# A nanobody at the surface of a zinc ribbon domain

Target, a viral late gene transcription factor 3 zinc ribbon domain-containing protein from Bacillales: MKIVQVDDKVKIGDFEFYGHIAQKQWCSNCKANLVYYEEFDAYFCPECNEWTESKCSDPNCKYCPNRPYKPF

Starting nanobody: QVQLVETGGGLVQAGGSLRLSCAASGRTSSIRSMAWFRQAPGTEREFVALIRRSGRTDYADSVKGRFVISRDNDKNMAYLQMNSLKSEDTAIYYCGAALLALAPGYYYLEEFYYWGQGTQVTVSS

Computed backbone of the complex, before any changes:
Amino acid sequence: MKIVQVDDKVKIGDFEFYGHIAQKQWCSNCKANLVYYEEFDAYFCPECNEWTESKCSDPNCKYCPNRPYKPF
Amino acid sequence: QVQLVETGGGLVQAGGSLRLSCAASGRTSSIRSMAWFRQAPGTEREFVALIRRSGRTDYADSVKGRFVISRDNDKNMAYLQMNSLKSEDTAIYYCGAALLALAPGYYYLEEFYYWGQGTQVTVSS
Repeated sequence: MKIVQVDDKVKIGDFEFYGHIAQKQWCSNCKANLVYYEEFDAYFCPECNEWTESKCSDPNCKYCPNRPYKPF
Repeated sequence: QVQLVETGGGLVQAGGSLRLSCAASGRTSSIRSMAWFRQAPGTEREFVALIRRSGRTDYADSVKGRFVISRDNDKNMAYLQMNSLKSEDTAIYYCGAALLALAPGYYYLEEFYYWGQGTQVTVSS
């Protein structure tokens, strides 16, 4: 799977979003670099296609209620 | 370039409260996280609290329930409300700024490129 970052956008195949690839943060399961998805204010593992942060408990949060079950 | 200036430190009795402020200036649009660290004499600088630009927060276990970090993005300010202070909270408190949101467990000092000069908090018994 090719993952590239140009400026503040990340591209995974045809999927493109604002975020960054974290060079010093890794998935505990597969050791892939974590990727930050700015729209949902959360890191995920692109190999596992799983979020690595739980949703916050703030009922007024504008990020977590809209976060899909899988990143892509 | 970003400059950080901490204010609000001082002497307070145990059980008391203080509110620290951190003013950021310069190219502040690149900052994605602001955090408070503290350092007591003879110890390493330790994480206290972090707030992302989004408003999401995280805390060291030793301060959870007593300290509240907040942020005013329009004013480029971060605040640390410290309640129920204990003598073990005595330290120099430093404001740091990072260019990444930083995942839990990755609040290493190397991720914070900008630091203030610190403000002393002294808690007397």

The site combines target strands bearing His20, Tyr36, Asp41 and Tyr43 with loops bearing Lys24, Gln25, Trp26 and Glu53, and a helical segment at Glu38. The binder's CDR2 faces the acidic Asp41 and Glu53, while its CDR3 lies along the aromatic residues and Gln25. Numbering is sequential along each chain, without an antibody scheme.

All structures and effects here come from computational prediction, and none is measured. Each variant is compared with the baseline, the best design up to that point.

## The CDR3 and CDR2 footholds

Against the starting baseline, L102K/Y106W is predicted to bind far worse. Binder Leu102 originally makes a backbone hydrogen bond to target Tyr43, and binder Tyr106 rests against the target's 24–26 loop, hydrogen-bonding to the Trp26 backbone. The variant has no reliable placement, and either the new charge or the larger ring could be responsible.

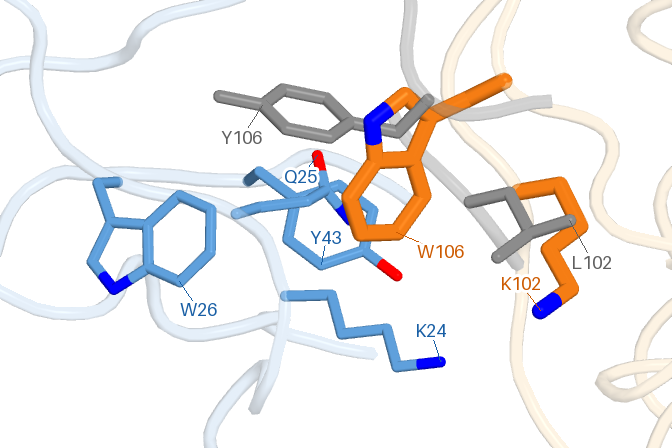
L102K/Y106W beside target Lys24, Gln25, Trp26 and Tyr43, with old side chains gray, new ones orange and target residues blue. Dashes in these pictures mark polar contacts in a single prediction; the text follows the consensus of the predictions, so the two can differ.

With R52K, predicted binding is greatly diminished. Binder Arg52 forms salt bridges with target Asp41 and Glu53 and a hydrogen bond to the Asp41 backbone. Lysine keeps the charge but yields no dependable complex, suggesting that arginine's broad guanidinium group is needed to reach several acceptors at once.

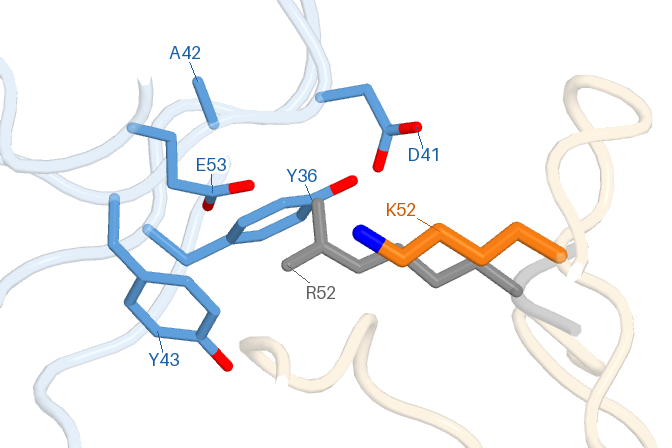
R52K with target Asp41, Tyr43 and Glu53.

A103L is probably neutral. Binder Leu103 packs against target Gln25, Tyr43 and Glu53, but lacks alanine's backbone hydrogen bond to Gln25. Salt bridges appear at target Glu38 and Asp41 while neighboring CDR3 contacts disappear, so gains and losses may cancel. Alanine stays.

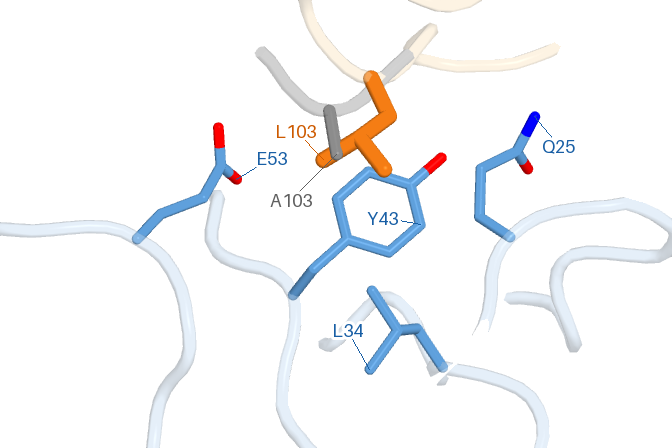
A103L among target Gln25, Leu34, Tyr43 and Glu53.

## CDR1 and the target strands

When S33D/L102I is modeled, the complex is stabilized, and this variant becomes the baseline. Binder residue 33 makes no lasting target contact in either form, and Ile102 only grazes target Tyr43. However, binder Arg32 gains a salt bridge to target Glu38, and the binder's Ala101 backbone bonds to target His20 and Tyr43, although some contacts with target Lys24 and Gln25 fade. The benefit appears indirect and cannot be assigned to either substitution alone.

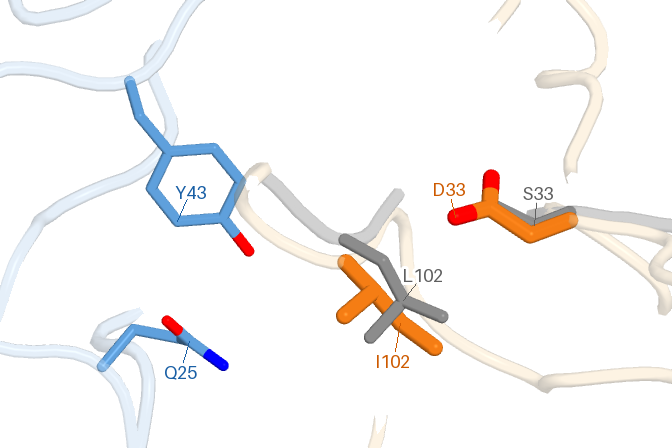
S33D/L102I, shown with target Gln25 and Tyr43.

For R32M/I102M, the predicted result is a loss relative to the baseline. Methionine cannot reproduce binder Arg32's salt bridge to target Glu38, and it replaces the branched Ile102 near target Tyr43 with a flexible chain. The model settles on no convincing arrangement, leaving the two effects unresolved.

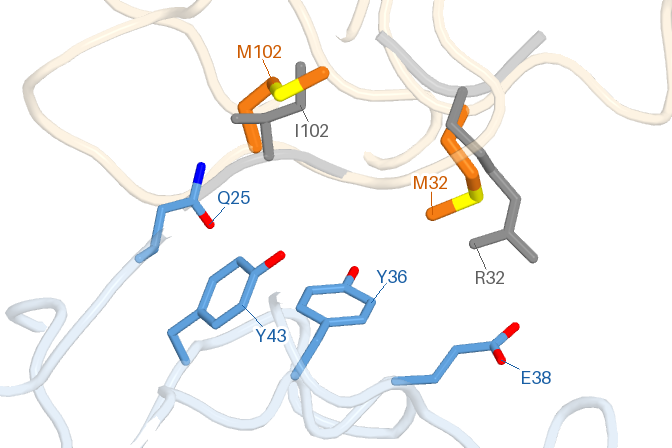
R32M/I102M near target Gln25, Tyr36, Glu38 and Tyr43.

A101G brings a large loss in predicted binding. Binder Ala101 packs against target Tyr36 while its backbone bonds to His20 and Tyr43. With glycine the binder's position becomes uncertain, plausibly because the methyl contact vanishes and the backbone gains freedom.

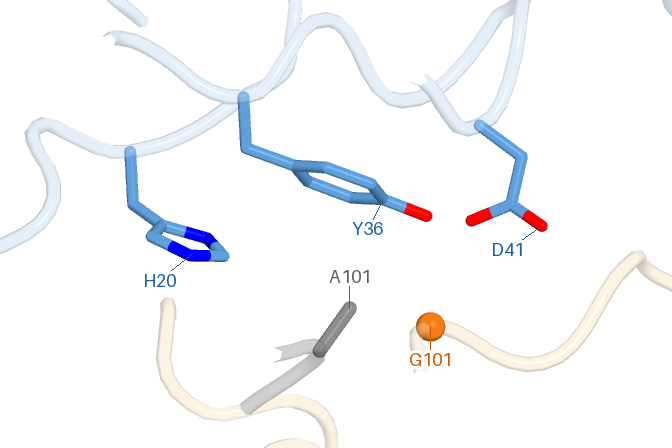
A101G with target His20, Tyr36 and Asp41.

## The flanks of the interface

Compared with the baseline, R56I/E110R is predicted to be far worse. Binder Arg56 pairs with target Glu53 and hydrogen-bonds to the backbone of target Ser54, neither of which an isoleucine side chain can do. Binder Glu110, which brushes target Lys24, becomes a like charge. Either change could explain why no reliable complex emerges.

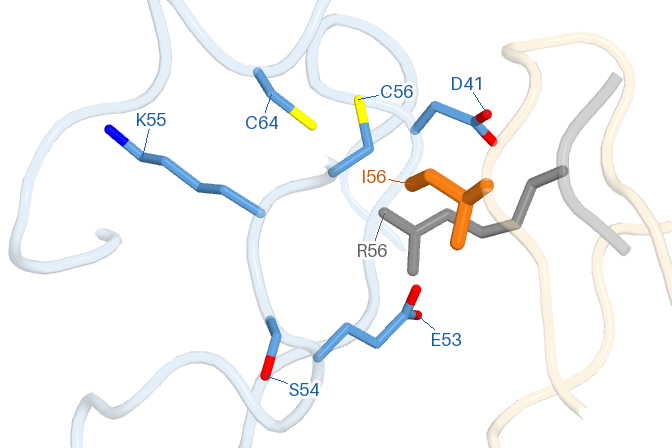
R56I near target Asp41, Glu53, Ser54 and Lys55.

Modeled binding is diminished by Y106L/E110V. Binder residue 106 retains its backbone hydrogen bond to target Gln25, and Val110 packs against target Lys24, which glutamate scarcely reaches. These contacts do not explain the decline, although an aromatic ring and a negative charge are both removed.

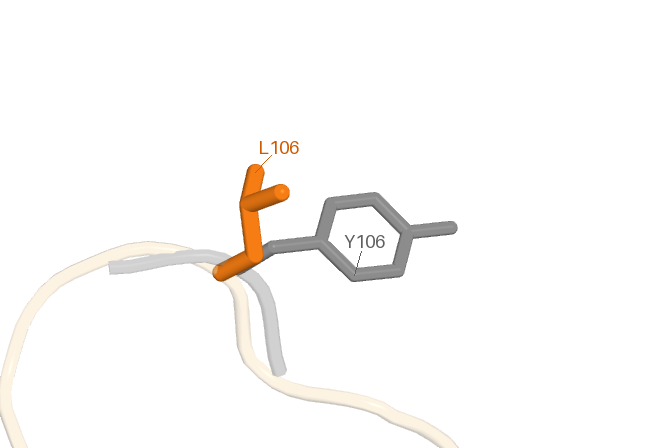
Y106L, with no target residue close enough to be drawn.

## Positions 100 and 101 beside target His20 and Tyr36

L100Q probably makes no difference, and it is not retained. Both leucine and glutamine at binder position 100 lie against target His20, so this contact seems not to require a purely hydrophobic side chain.

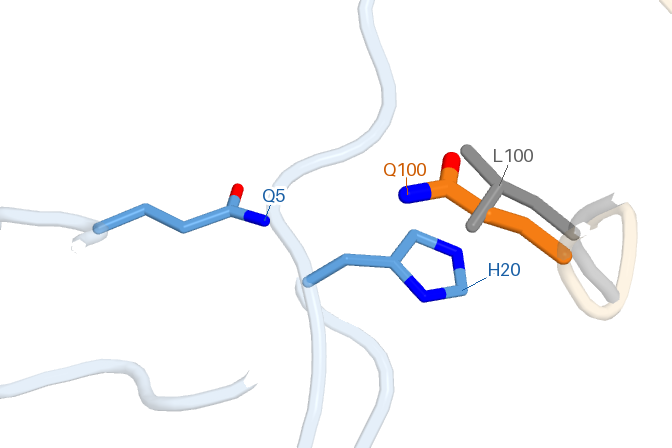
L100Q beside target Gln5 and His20.

Modeling A101V gives a more stable complex, which becomes the baseline. Binder Val101 keeps the packing against target Tyr36 and the backbone bond to Tyr43, though not the one to His20. Farther along, binder Ala103 and Tyr106 recover contacts with target Gln25 and Trp26, while binder Tyr108 leaves target Lys24. A small branched side chain may fit Tyr36 more snugly and steady the loop.

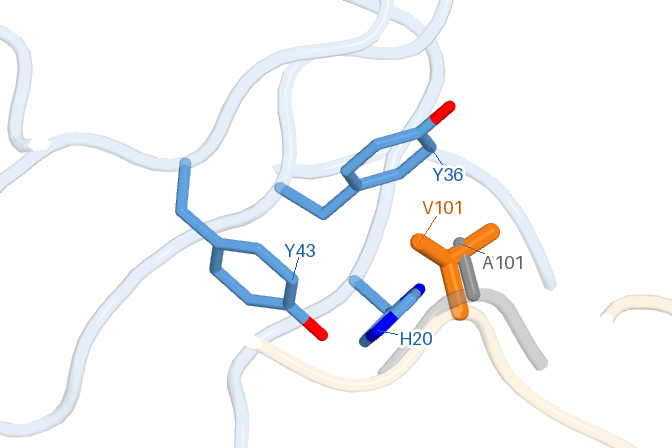
A101V with target His20, Tyr36 and Tyr43.

On this background, L100Q gives predicted parity with the baseline. Binder Gln100 now adds a hydrogen bond to its packing against target His20, perhaps only repaying the cost of displacing water. Leucine stays.

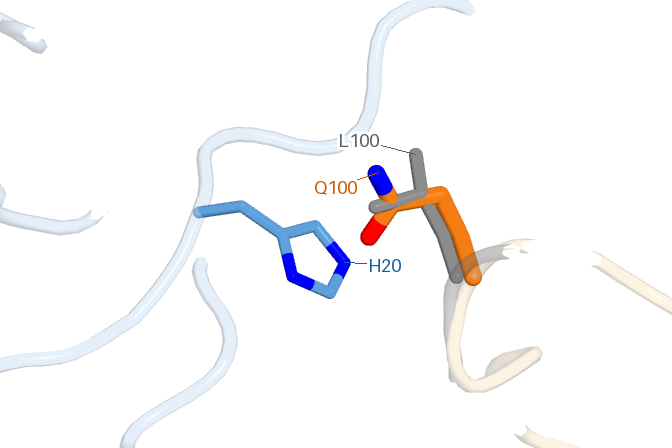
L100Q next to target His20.

## The core contacts around target Asp41 and Tyr43

The computed consequence of I102F is a loss of binding. Like isoleucine, binder Phe102 only skims target Gln25 and Tyr43. Elsewhere, packing shifts around target His20 and Asp41, and the binder loses both Arg32's salt bridge to target Glu38 and Tyr106's hydrogen bond to target Trp26. The ring may disturb the loops without finding a useful surface itself.

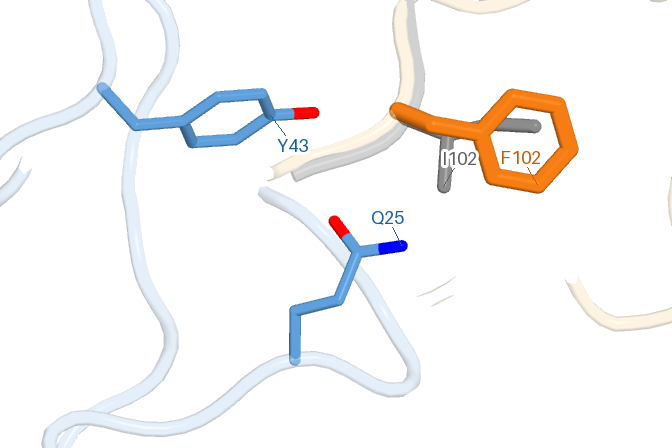
I102F beside target Gln25 and Tyr43.

Set against the present baseline, R52K is again predicted to be far worse. Binder Arg52's network with target Asp41 and Glu53 gives way to an uncertain placement. The same result on two backgrounds argues that positive charge alone is insufficient here.

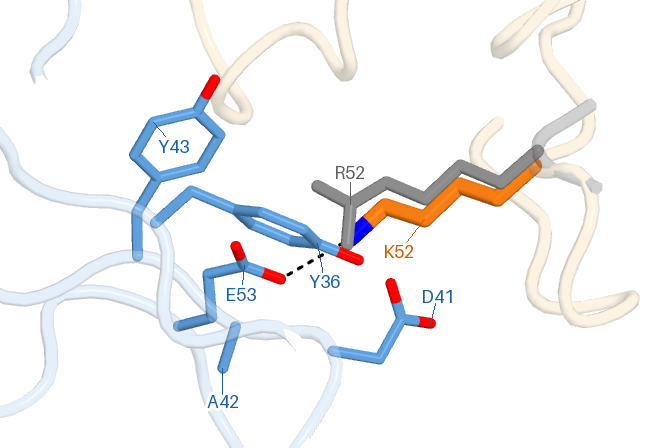
R52K among target Tyr36, Asp41, Tyr43 and Glu53.

V101Q sharply diminishes predicted binding. In place of binder Val101's packing against target Tyr36 and backbone bond to Tyr43, glutamine gives no trustworthy arrangement. Taken with glycine, alanine and valine, this suggests a confined space suited to a compact nonpolar group.

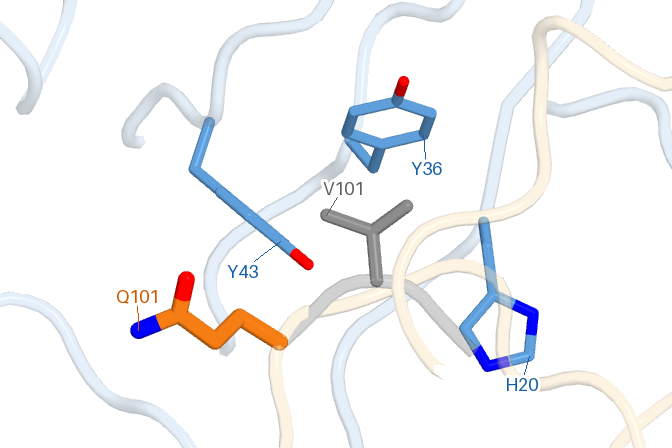
V101Q facing target His20, Tyr36 and Tyr43.

S54A/L100Y is a probable impairment. Binder Ala54 packs against target Asp41 and Tyr63 but lacks the hydroxyl with which serine bonds to Asp41. Binder Tyr100 meets target His20 as leucine does. The missing hydrogen bond is a plausible cause, but a cost from the tyrosine cannot be excluded.

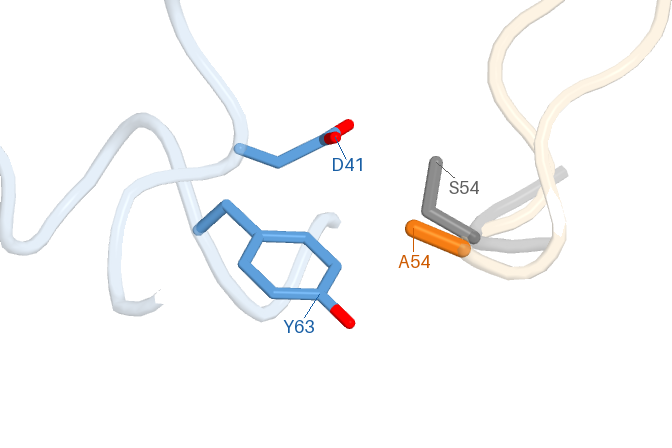
S54A with target Asp41 and Tyr63.

## Around target Gln25

With I102L/A103M, the modeled complex is destabilized. Binder residue 102 remains at the margin of target Gln25 and Tyr43, while Met103 keeps alanine's contacts and extends to target Leu34, Thr52 and Glu53. Binder Arg32 loses its salt bridge to target Glu38. Wider packing does not secure a gain here, and the substitutions' separate effects are unknown.

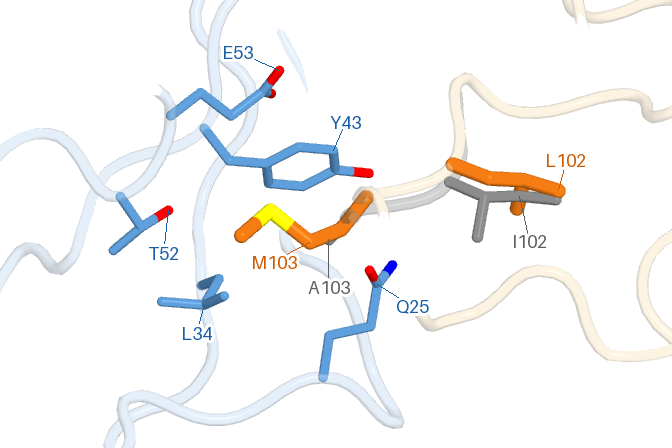
I102L/A103M among target Gln25, Leu34, Tyr43, Thr52 and Glu53.

For E111H, the result is a predicted gain over the baseline, and the substitution is kept. Binder Glu111 hardly reaches target Gln25, whereas histidine packs against it, and binder Tyr106 gains packing against target Trp26. The flat imidazole may suit the glutamine amide and help seat CDR3 against this loop.

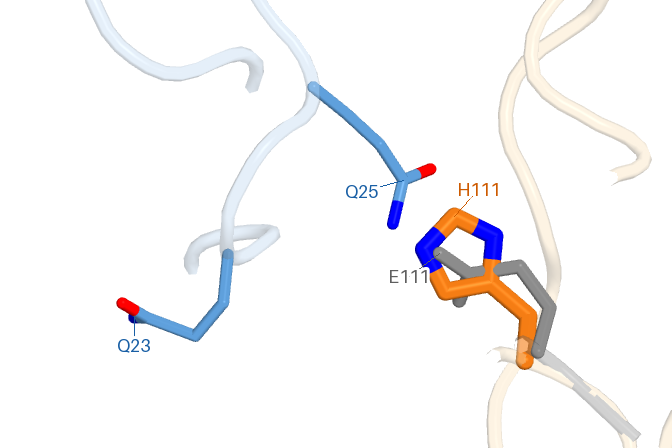
E111H near target Gln23 and Gln25.

## What the target favors

The best design carries S33D/A101V/L102I/E111H. It has a confidently modeled interface and is predicted to bind far better than the starting nanobody.

Final nanobody: QVQLVETGGGLVQAGGSLRLSCAASGRTSSIRDMAWFRQAPGTEREFVALIRRSGRTDYADSVKGRFVISRDNDKNMAYLQMNSLKSEDTAIYYCGAALLVIAPGYYYLEHFYYWGQGTQVTVSS

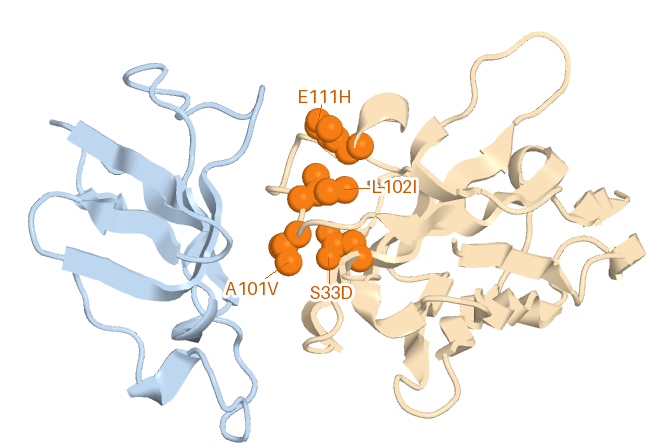
The whole final complex, with the target pale blue, the binder pale orange and side chains that differ from the start as orange spheres.

The predictions favor a binder that meets the target's acidic residues with arginines. The clearest case is binder Arg52, spanning target Asp41 and Glu53, where even lysine is disfavored. Binder Arg32 at target Glu38, Arg56 at target Glu53 and the hydroxyl of binder Ser54 at target Asp41 also appear useful, though each is changed only in combination.

In the binder's CDR3, the predictions favor a compact hydrophobic residue at 101 against target Tyr36, with valine preferred to alanine and with glycine and glutamine to be avoided. Isoleucine is preferred to phenylalanine at binder position 102, and its benefit alongside Asp33 seems indirect. Position 100 accepts leucine or glutamine, and extra bulk at 103 brings no evident advantage. Along the target's Gln25–Trp26 loop, the favored design retains binder Tyr106 and places histidine at 111. Throughout, an added local contact appears to matter less than preserving the surrounding salt bridges and backbone hydrogen bonds.